# Designing a nanobody against a lipoate–protein ligase

The surface our binder covers is built from strands, neighbouring loops and a helical stretch rich in glutamate, with lysines and aromatic rings nearby. It belongs to lipoate–protein ligase from Nitrososphaerota, and the sequence here may be just one domain of that enzyme.

Target: MKNLANIFKAKKLIKISMSYDNKKNVIGSIKITGDFFIHPEETLETLEDNLANTKLERNEISKKVEESLKNSEAFGFDVNSMTDAIMGCLKNE

Starting nanobody, 117 residues: EVQLVESGGGLVQPGRSLTLSCAASGFTVSDYIMGWYRQAPGKQRELVAAIVGDDTYYADSVKGRFTISRDNAKNSIYLQMNSLRPEDTALYYCAARRFDQTKFRYWGQGTQVTVSS

Residues are numbered sequentially along each chain, without an antibody numbering scheme, and CDR1, CDR2 and CDR3 are the nanobody's variable loops. Each variant is made from, and compared with, the best design so far, which we call the template. Every structure here, and every change in binding, is a computational estimate rather than a measurement.

1. Would the F99A/K103R variant hurt the binder's grip on the target? No, it is predicted to improve it. The starting design has no reliable placement on the target, whereas this one settles into position. In CDR3, A99 rests against the target's G34 and D35 and makes a backbone-to-backbone hydrogen bond with that glycine. R103 lies against the target's E41 and forms a salt bridge with its E45. A small side chain may ease the backbones together, and arginine suits an acidic helix, but we cannot divide the credit. This variant becomes the template.

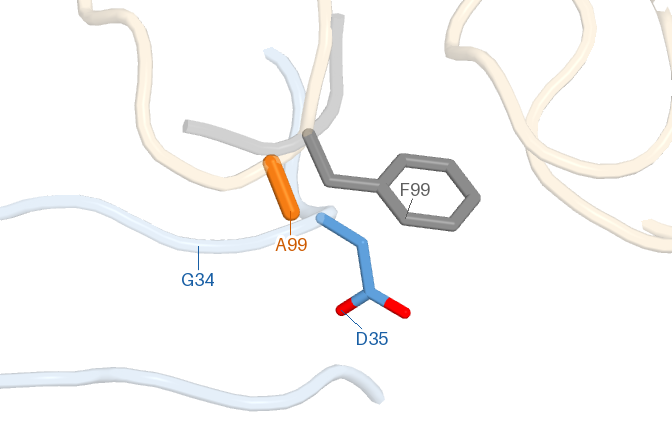
F99A is shown with the old side chain in gray, the new one in orange, and target residues G34 and D35 in blue. These views use one predicted model apiece and draw its polar contacts as dashes; the text counts only contacts that most of the models share.

2. Is the nanobody a worse binder than the template after R97H/F104K? Yes, it is predicted to bind worse. In the template's CDR3, R97 hydrogen-bonds to the backbone of the target's G34 and F36, while F104 leans on the target's F37 and makes a backbone hydrogen bond to its E41. The variant cannot be placed with confidence. Histidine lacks arginine's reach and lysine lacks an aromatic face, so either mutation could be responsible.

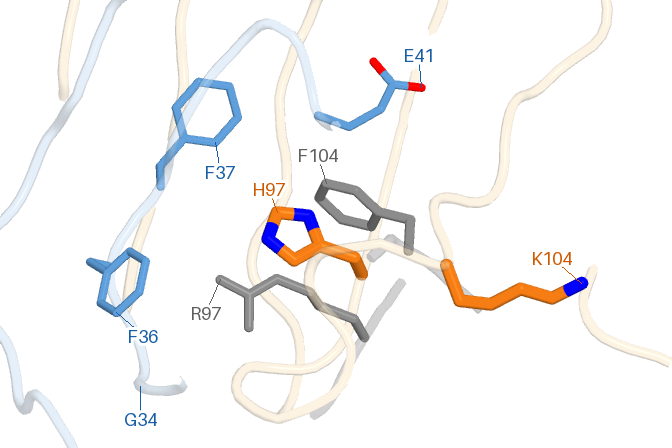
R97H/F104K is shown with target residues G34, F36, F37 and E41.

3. Does Y57R/R97I make the binder–target association less stable? Yes, the modelled association becomes far less stable. Y57, in CDR2, has been resting on the target's F37, and R97 has been bonding to the target's backbone. Isoleucine's side chain cannot donate hydrogen bonds, and arginine at 57 replaces a ring with a flexible, charged chain. Both are plausible costs, though no dependable complex emerges for us to inspect.

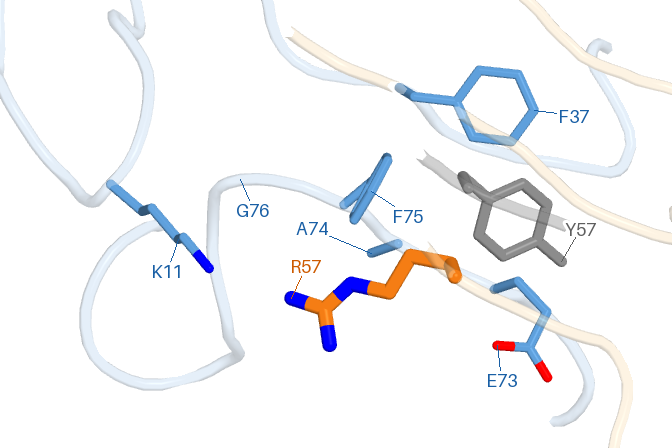
Y57R appears among target residues including F37, E73 and F75.

4. Would V52T/T102S loosen the binder's hold? No, the computed hold improves. In CDR2, T52 keeps valine's packing and backbone hydrogen bond with the target's K12. It also meets the target's F75, and exchanges packing on the target's D35 for a hydrogen bond to that residue's backbone. In CDR3, S102 gives up threonine's contact with the target's L44 and hydrogen-bonds to its K31. Well-placed hydroxyls may explain the gain, and we carry both mutations forward.

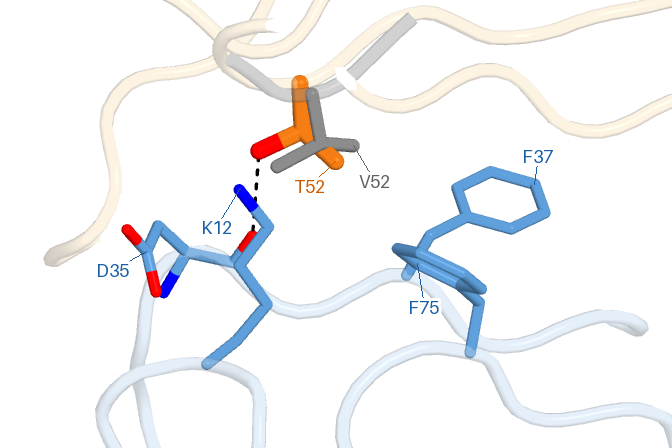
V52T is drawn with the target's K12, D35, F37 and F75.

5. Is the D55I/F104R variant a poorer binder than the template? Yes, its predicted binding is much worse. In the template, D55 of CDR2 forms a salt bridge with the target's K12 and touches its F75, while F104 lies against the target's F37 and E41. The variant finds no convincing position. It has surrendered a charge pair and an aromatic contact together, so we cannot judge either mutation alone.

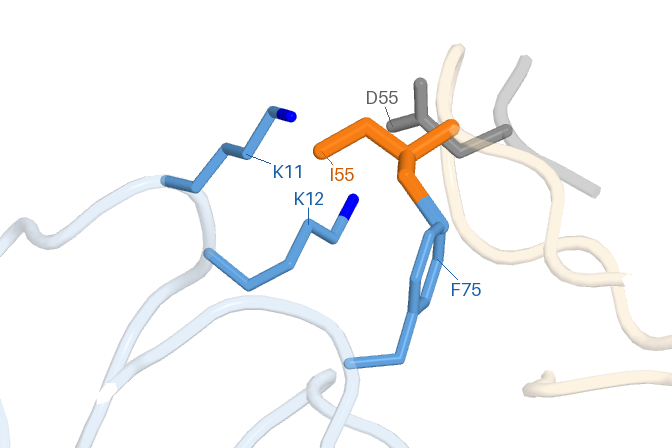
D55I is shown beside target residues K11, K12 and F75.

6. Does Y57F/R97E destabilize the association? Yes, the complex is predicted to be far less stable. The template's Y57 contacts the target's F37 and hydrogen-bonds to its E73, and phenylalanine keeps the ring but drops the hydroxyl. Glutamate at 97 reverses the charge and cannot donate arginine's hydrogen bonds to the target's backbone. That looks like the harsher change, but with the variant's placement unresolved, this remains an inference.

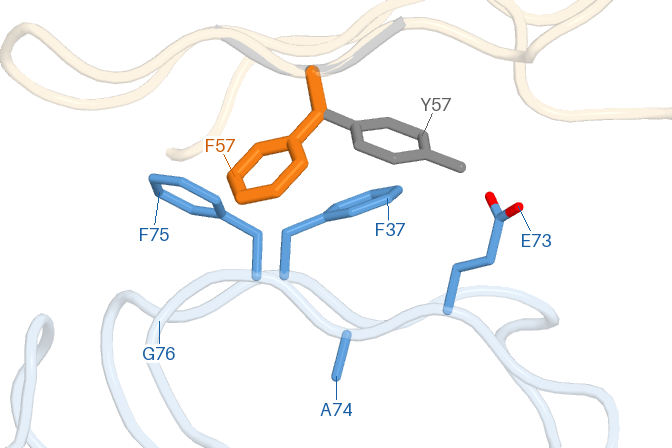
Y57F, laid onto the earlier design's pose, is shown with target residues including F37, E73 and F75.

7. Would Y32W hurt the binder's grip? No, it is expected to strengthen it. Neither tyrosine nor tryptophan at this CDR1 position keeps a lasting contact with the target, so the contacts do not explain the result. The larger ring might support the binder's own loops, though that is conjecture. W32 joins the template.

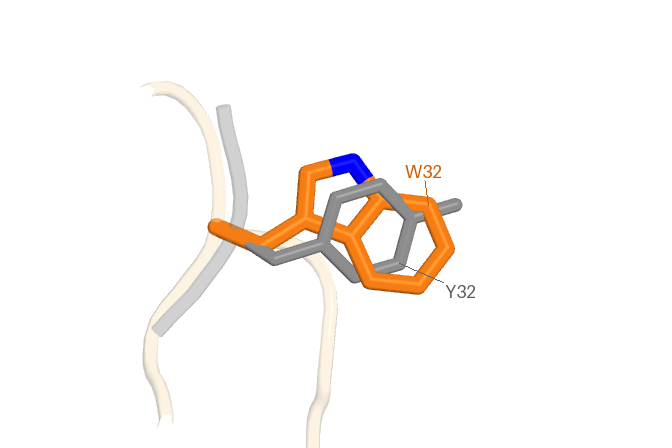
Y32W is shown with no target residue close enough to draw.

8. Is the nanobody a worse binder after D55F/R98S? No, it is predicted to bind far better. D55 has been forming salt bridges with the target's K11 and K12, whereas F55 nestles against those lysines and the target's F75 and G76. Remember that lysine has a long hydrocarbon stem, which can make a good neighbour for a ring. Position 98, in CDR3, has no persistent target contact before or after. Elsewhere, Y57 moves its hydrogen bond from the target's E73 to its H39 and packs there, D100 gains a salt bridge with the target's K15, and T52 loses its backbone bond to the target's K12. The new packing is an attractive explanation, although S98 may contribute indirectly. Both mutations enter the template.

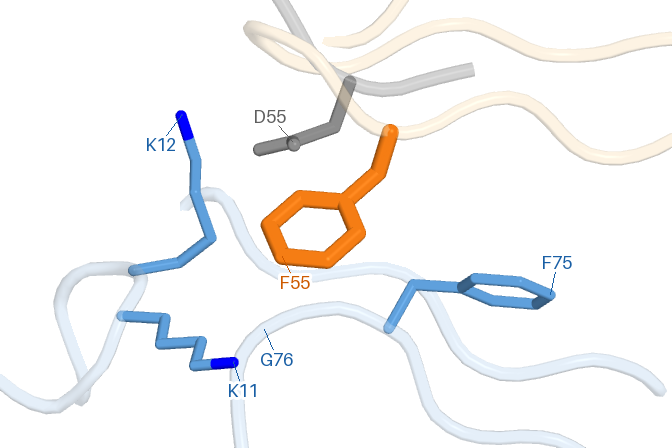
D55F appears with the target's K11, K12, F75 and G76.

9. Does S102T/R103S make the association less stable? Yes, its computed stability falls. T102 returns to the target's L44 at the expense of the hydrogen bond to its K31. R103 has been lying along the target's E41 and E42 and pairing with its E45, but S103 holds on to none of them, and F104 loses its backbone bond to the target's E41. Serine is probably too short, and lacks the charge, to engage this helix. The template stands.

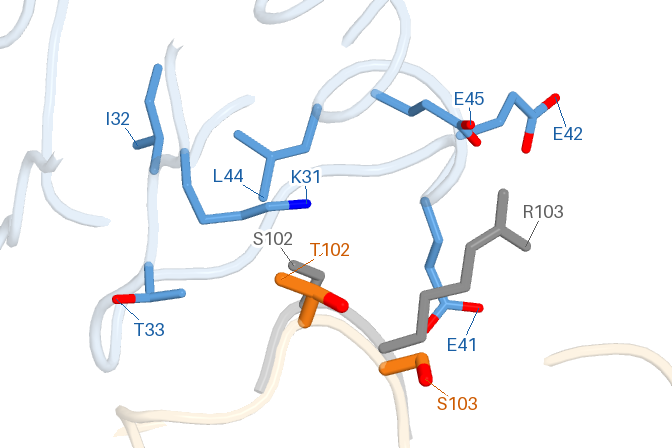
S102T/R103S is drawn with target residues including K31, E41, E42, L44 and E45.

10. Would Y57N weaken the binder's hold on the target? Yes, the prediction is weaker binding. Tyrosine spans the target's F37, H39 and F75 and hydrogen-bonds to the histidine. Asparagine still touches the phenylalanines, but leaves the histidine and bonds to the target's E73. Because this mutation comes alone, we can assign the loss to position 57, where a small amide seems a poor substitute for a ring among other rings.

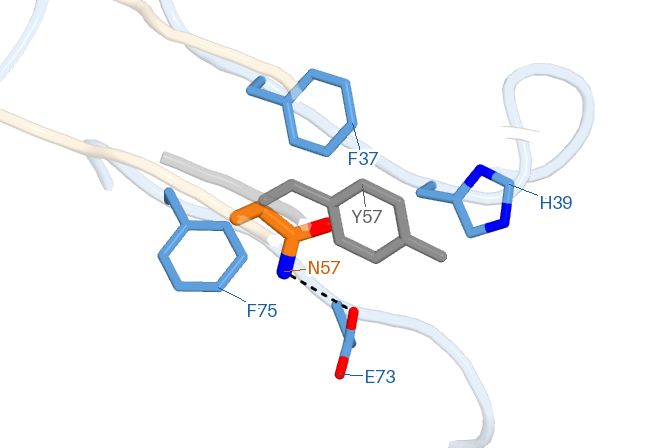
Y57N is shown with the target's F37, H39, E73 and F75.

11. Does T52I/F55S leave us with a worse binder than the template? Yes, modelled binding is far worse. I52 reaches the target's F37, but has no hydroxyl to bond with the backbone of its D35. S55 only grazes the target's F75, abandoning the broad patch that phenylalanine covers, and Y57 comes away from the target's F37. CDR2 appears to lose a polar anchor and much of its packing at once.

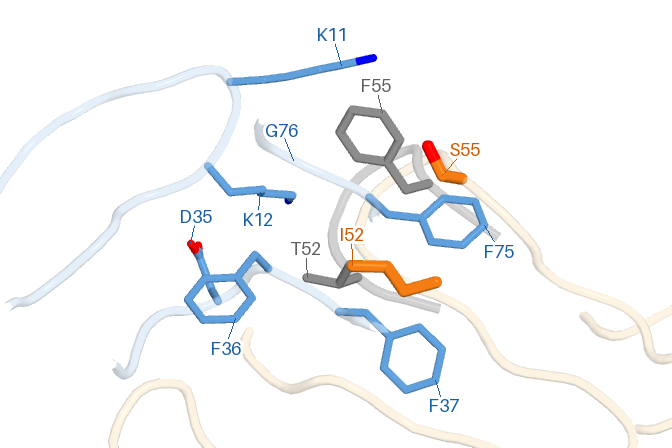
T52I/F55S appears among target residues including K11, K12, D35, F37 and F75.

12. Does A50Y/F55Q make the complex less stable? Yes, it is expected to be much less stable. At position 50 in CDR2, tyrosine touches the target's F37, as alanine already does, so the added bulk finds no new partner. Q55 retains only a glancing contact with the target's F75, and Y57 switches its hydrogen bond from the target's H39 to its E73. Losing the ring at 55 is a likely cost, though crowding at 50 could add to it.

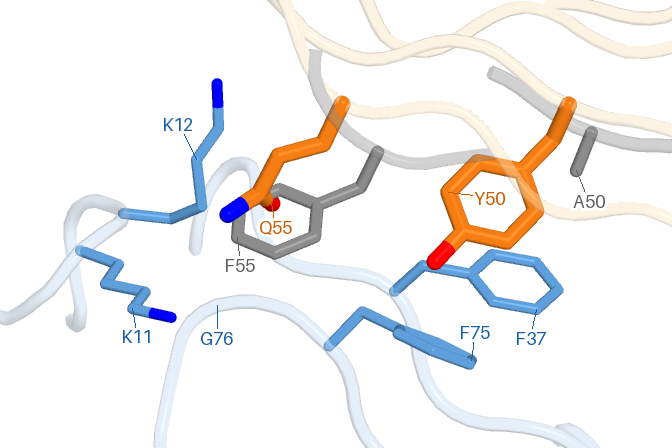
A50Y/F55Q is shown with target residues K11, K12, F37, F75 and G76.

13. Would the A99F/S102T variant hurt the grip? Yes, it would greatly weaken predicted binding. F99 keeps alanine's contacts with the target's G34 and D35, backbone bond included, while T102 again trades the target's K31 for its L44. Over in CDR2, F55 leaves the target's G76, and Y57 leaves its H39 to bond with its E73. R103 gains packing against the target's E45, evidently too little to compensate. The local contacts hardly explain so large a loss; perhaps bulk at 99 shifts how the whole binder sits.

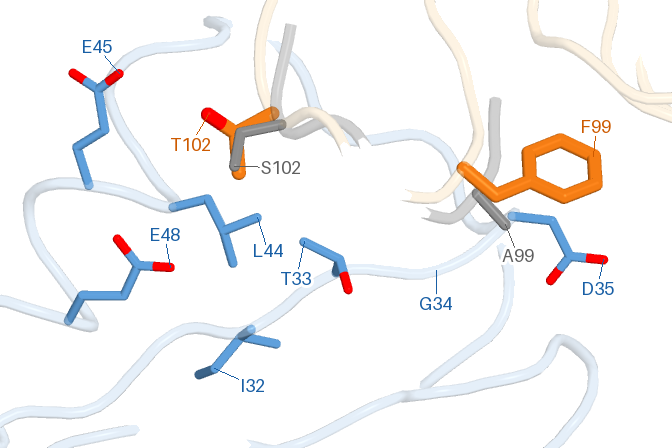
A99F/S102T is drawn with target residues including G34, D35, L44 and E45.

14. Is the binder worse than the template after F55Y/R97K? Yes, it is computed to bind less well. Y55 touches the target's F37 and F75, but no longer its K11, K12 or G76. K97 forms a salt bridge with the target's E41 in place of arginine's bonds to the target backbone. R103 also pairs with that glutamate, while F104 stops packing against the target's F37 and E41, and Y57 against its F75. Notice that new salt bridges need not make up for lost packing and hydrogen bonds.

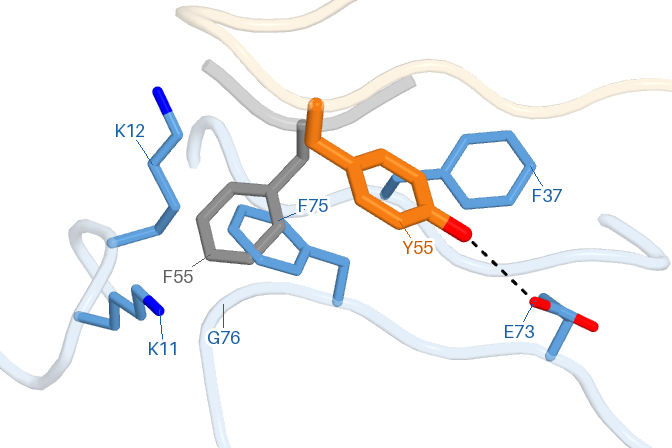
F55Y appears with target residues including K11, K12, F37 and F75.

15. Does F55Y/Y57R lower the stability of the association? Yes, predicted stability drops. Y55 again sits against the target's F37 and F75, losing the lysine contacts. R57 keeps the target's F37 and forms a salt bridge with its E73, but gives up its H39 and F75. T52 gains a hydrogen bond to the target's K12, and R103 gains a salt bridge to the target's E41 while leaving its E42. F104 again loses its packing. Once more, polar gains seem not to repay the disturbed aromatic contacts.

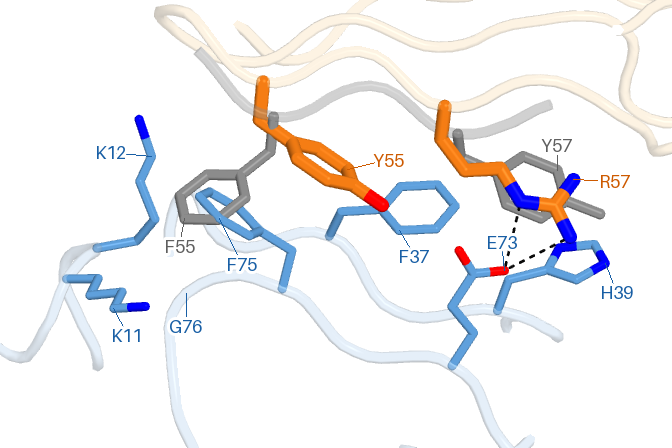
F55Y/Y57R is shown among target residues including K12, F37, H39, E73 and F75.

16. Would G53L/R103E loosen the binder's hold? Yes, the modelled hold is far weaker. Leucine at 53 in CDR2, like glycine before it, merely brushes the target's K12. E103, however, puts a negative charge near the target's E45, where arginine has a salt bridge. D54 gains a salt bridge to the target's K12, and T52 loses its bond to the target's D35 backbone. Repulsion is the readiest explanation, although replacing glycine may also strain CDR2.

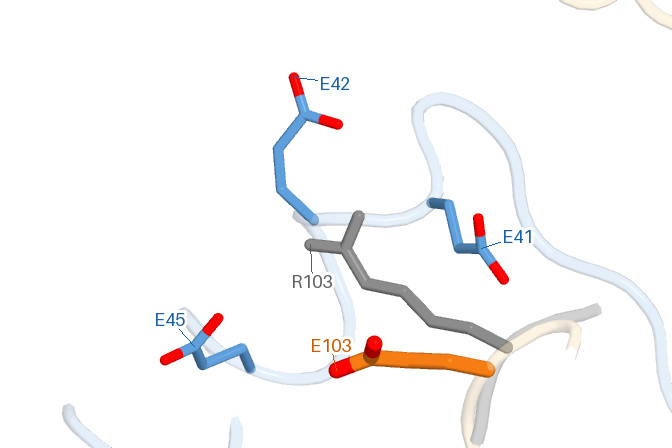
R103E is drawn beside the target's E41, E42 and E45.

17. Is Y57T/Q101N a poorer binder than the template? Yes, it is expected to bind worse. T57 stays in touch with the target's F37 and F75, but loses tyrosine's packing and hydrogen bond with its H39. Neither glutamine nor asparagine at 101 in CDR3 engages the target consistently. The resemblance to Y57N suggests that the shorter side chain at 57 is the cost, without ruling out an effect from 101.

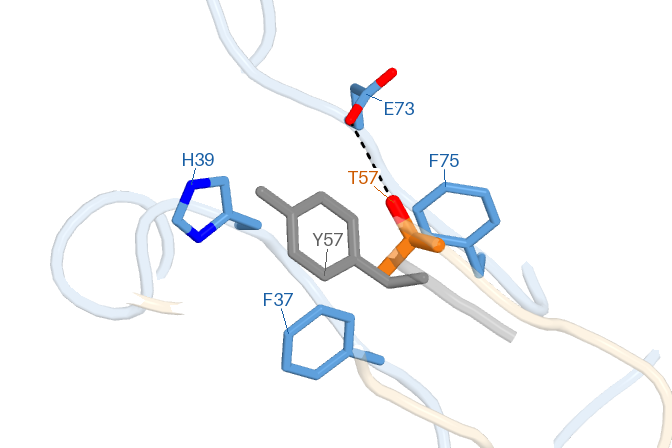
Y57T appears with target residues F37, H39, E73 and F75.

18. Does A99H/R103K make the association less stable? Yes, the computed association is much less stable. H99 preserves alanine's contacts with the target's G34 and D35 and adds one with its K15. K103 preserves the salt bridge to the target's E45, but lacks arginine's packing along its E41 and E42. Charge alone may be insufficient at 103, or a ring may fit poorly at 99; this pair cannot tell us which.

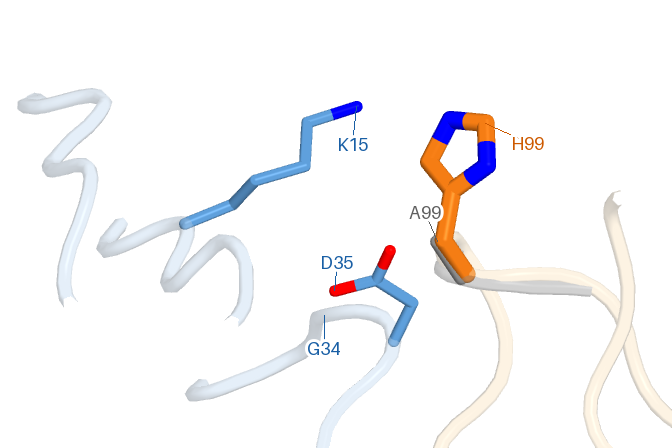
A99H is shown with the target's K15, G34 and D35.

The best design overall is variant 8, which carries Y32W/V52T/D55F/R98S/F99A/T102S/K103R. It is predicted to bind far better than the starting nanobody, and its interface is modelled with confidence.

Final design: EVQLVESGGGLVQPGRSLTLSCAASGFTVSDWIMGWYRQAPGKQRELVAAITGDFTYYADSVKGRFTISRDNAKNSIYLQMNSLRPEDTALYYCAARSADQSRFRYWGQGTQVTVSS

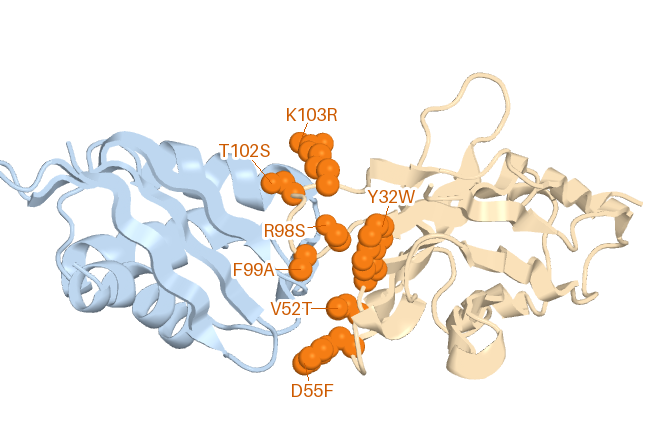
The whole final complex is shown with the target in pale blue, the binder in pale orange, and side chains that differ from the start as orange spheres.

So what does this target want from a binder? In CDR2, the predictions favor phenylalanine at 55 against the target's K11, K12, F75 and G76, tyrosine at 57 across its F37, H39 and F75, and threonine at 52 bonding to its D35 backbone. In CDR3, they favor arginine at 97 and a small alanine at 99 along the target's backbone near G34, and serine at 102 for its K31. Arginine at 103 meets the acidic helix, and phenylalanine at 104 lies against the target's F37 and E41. Tryptophan at 32 is favored too, for reasons the contacts leave open.

Other binder residues complete the interface without having been tested individually. I33 touches the target's D35, Y37 bonds to its E41, L47 and A50 meet its F37, and D100 pairs with its K15.

The predictions discourage short polar replacements at 57 and 103, serine, glutamine or even tyrosine at 55, rings at 99, negative charge facing the helix, and replacing R97 or F104. Most of these lessons come from paired mutations, so hold them with some caution. Taken together, they favor keeping aromatic packing and hydrogen bonds to the target's backbone over trading them for extra salt bridges.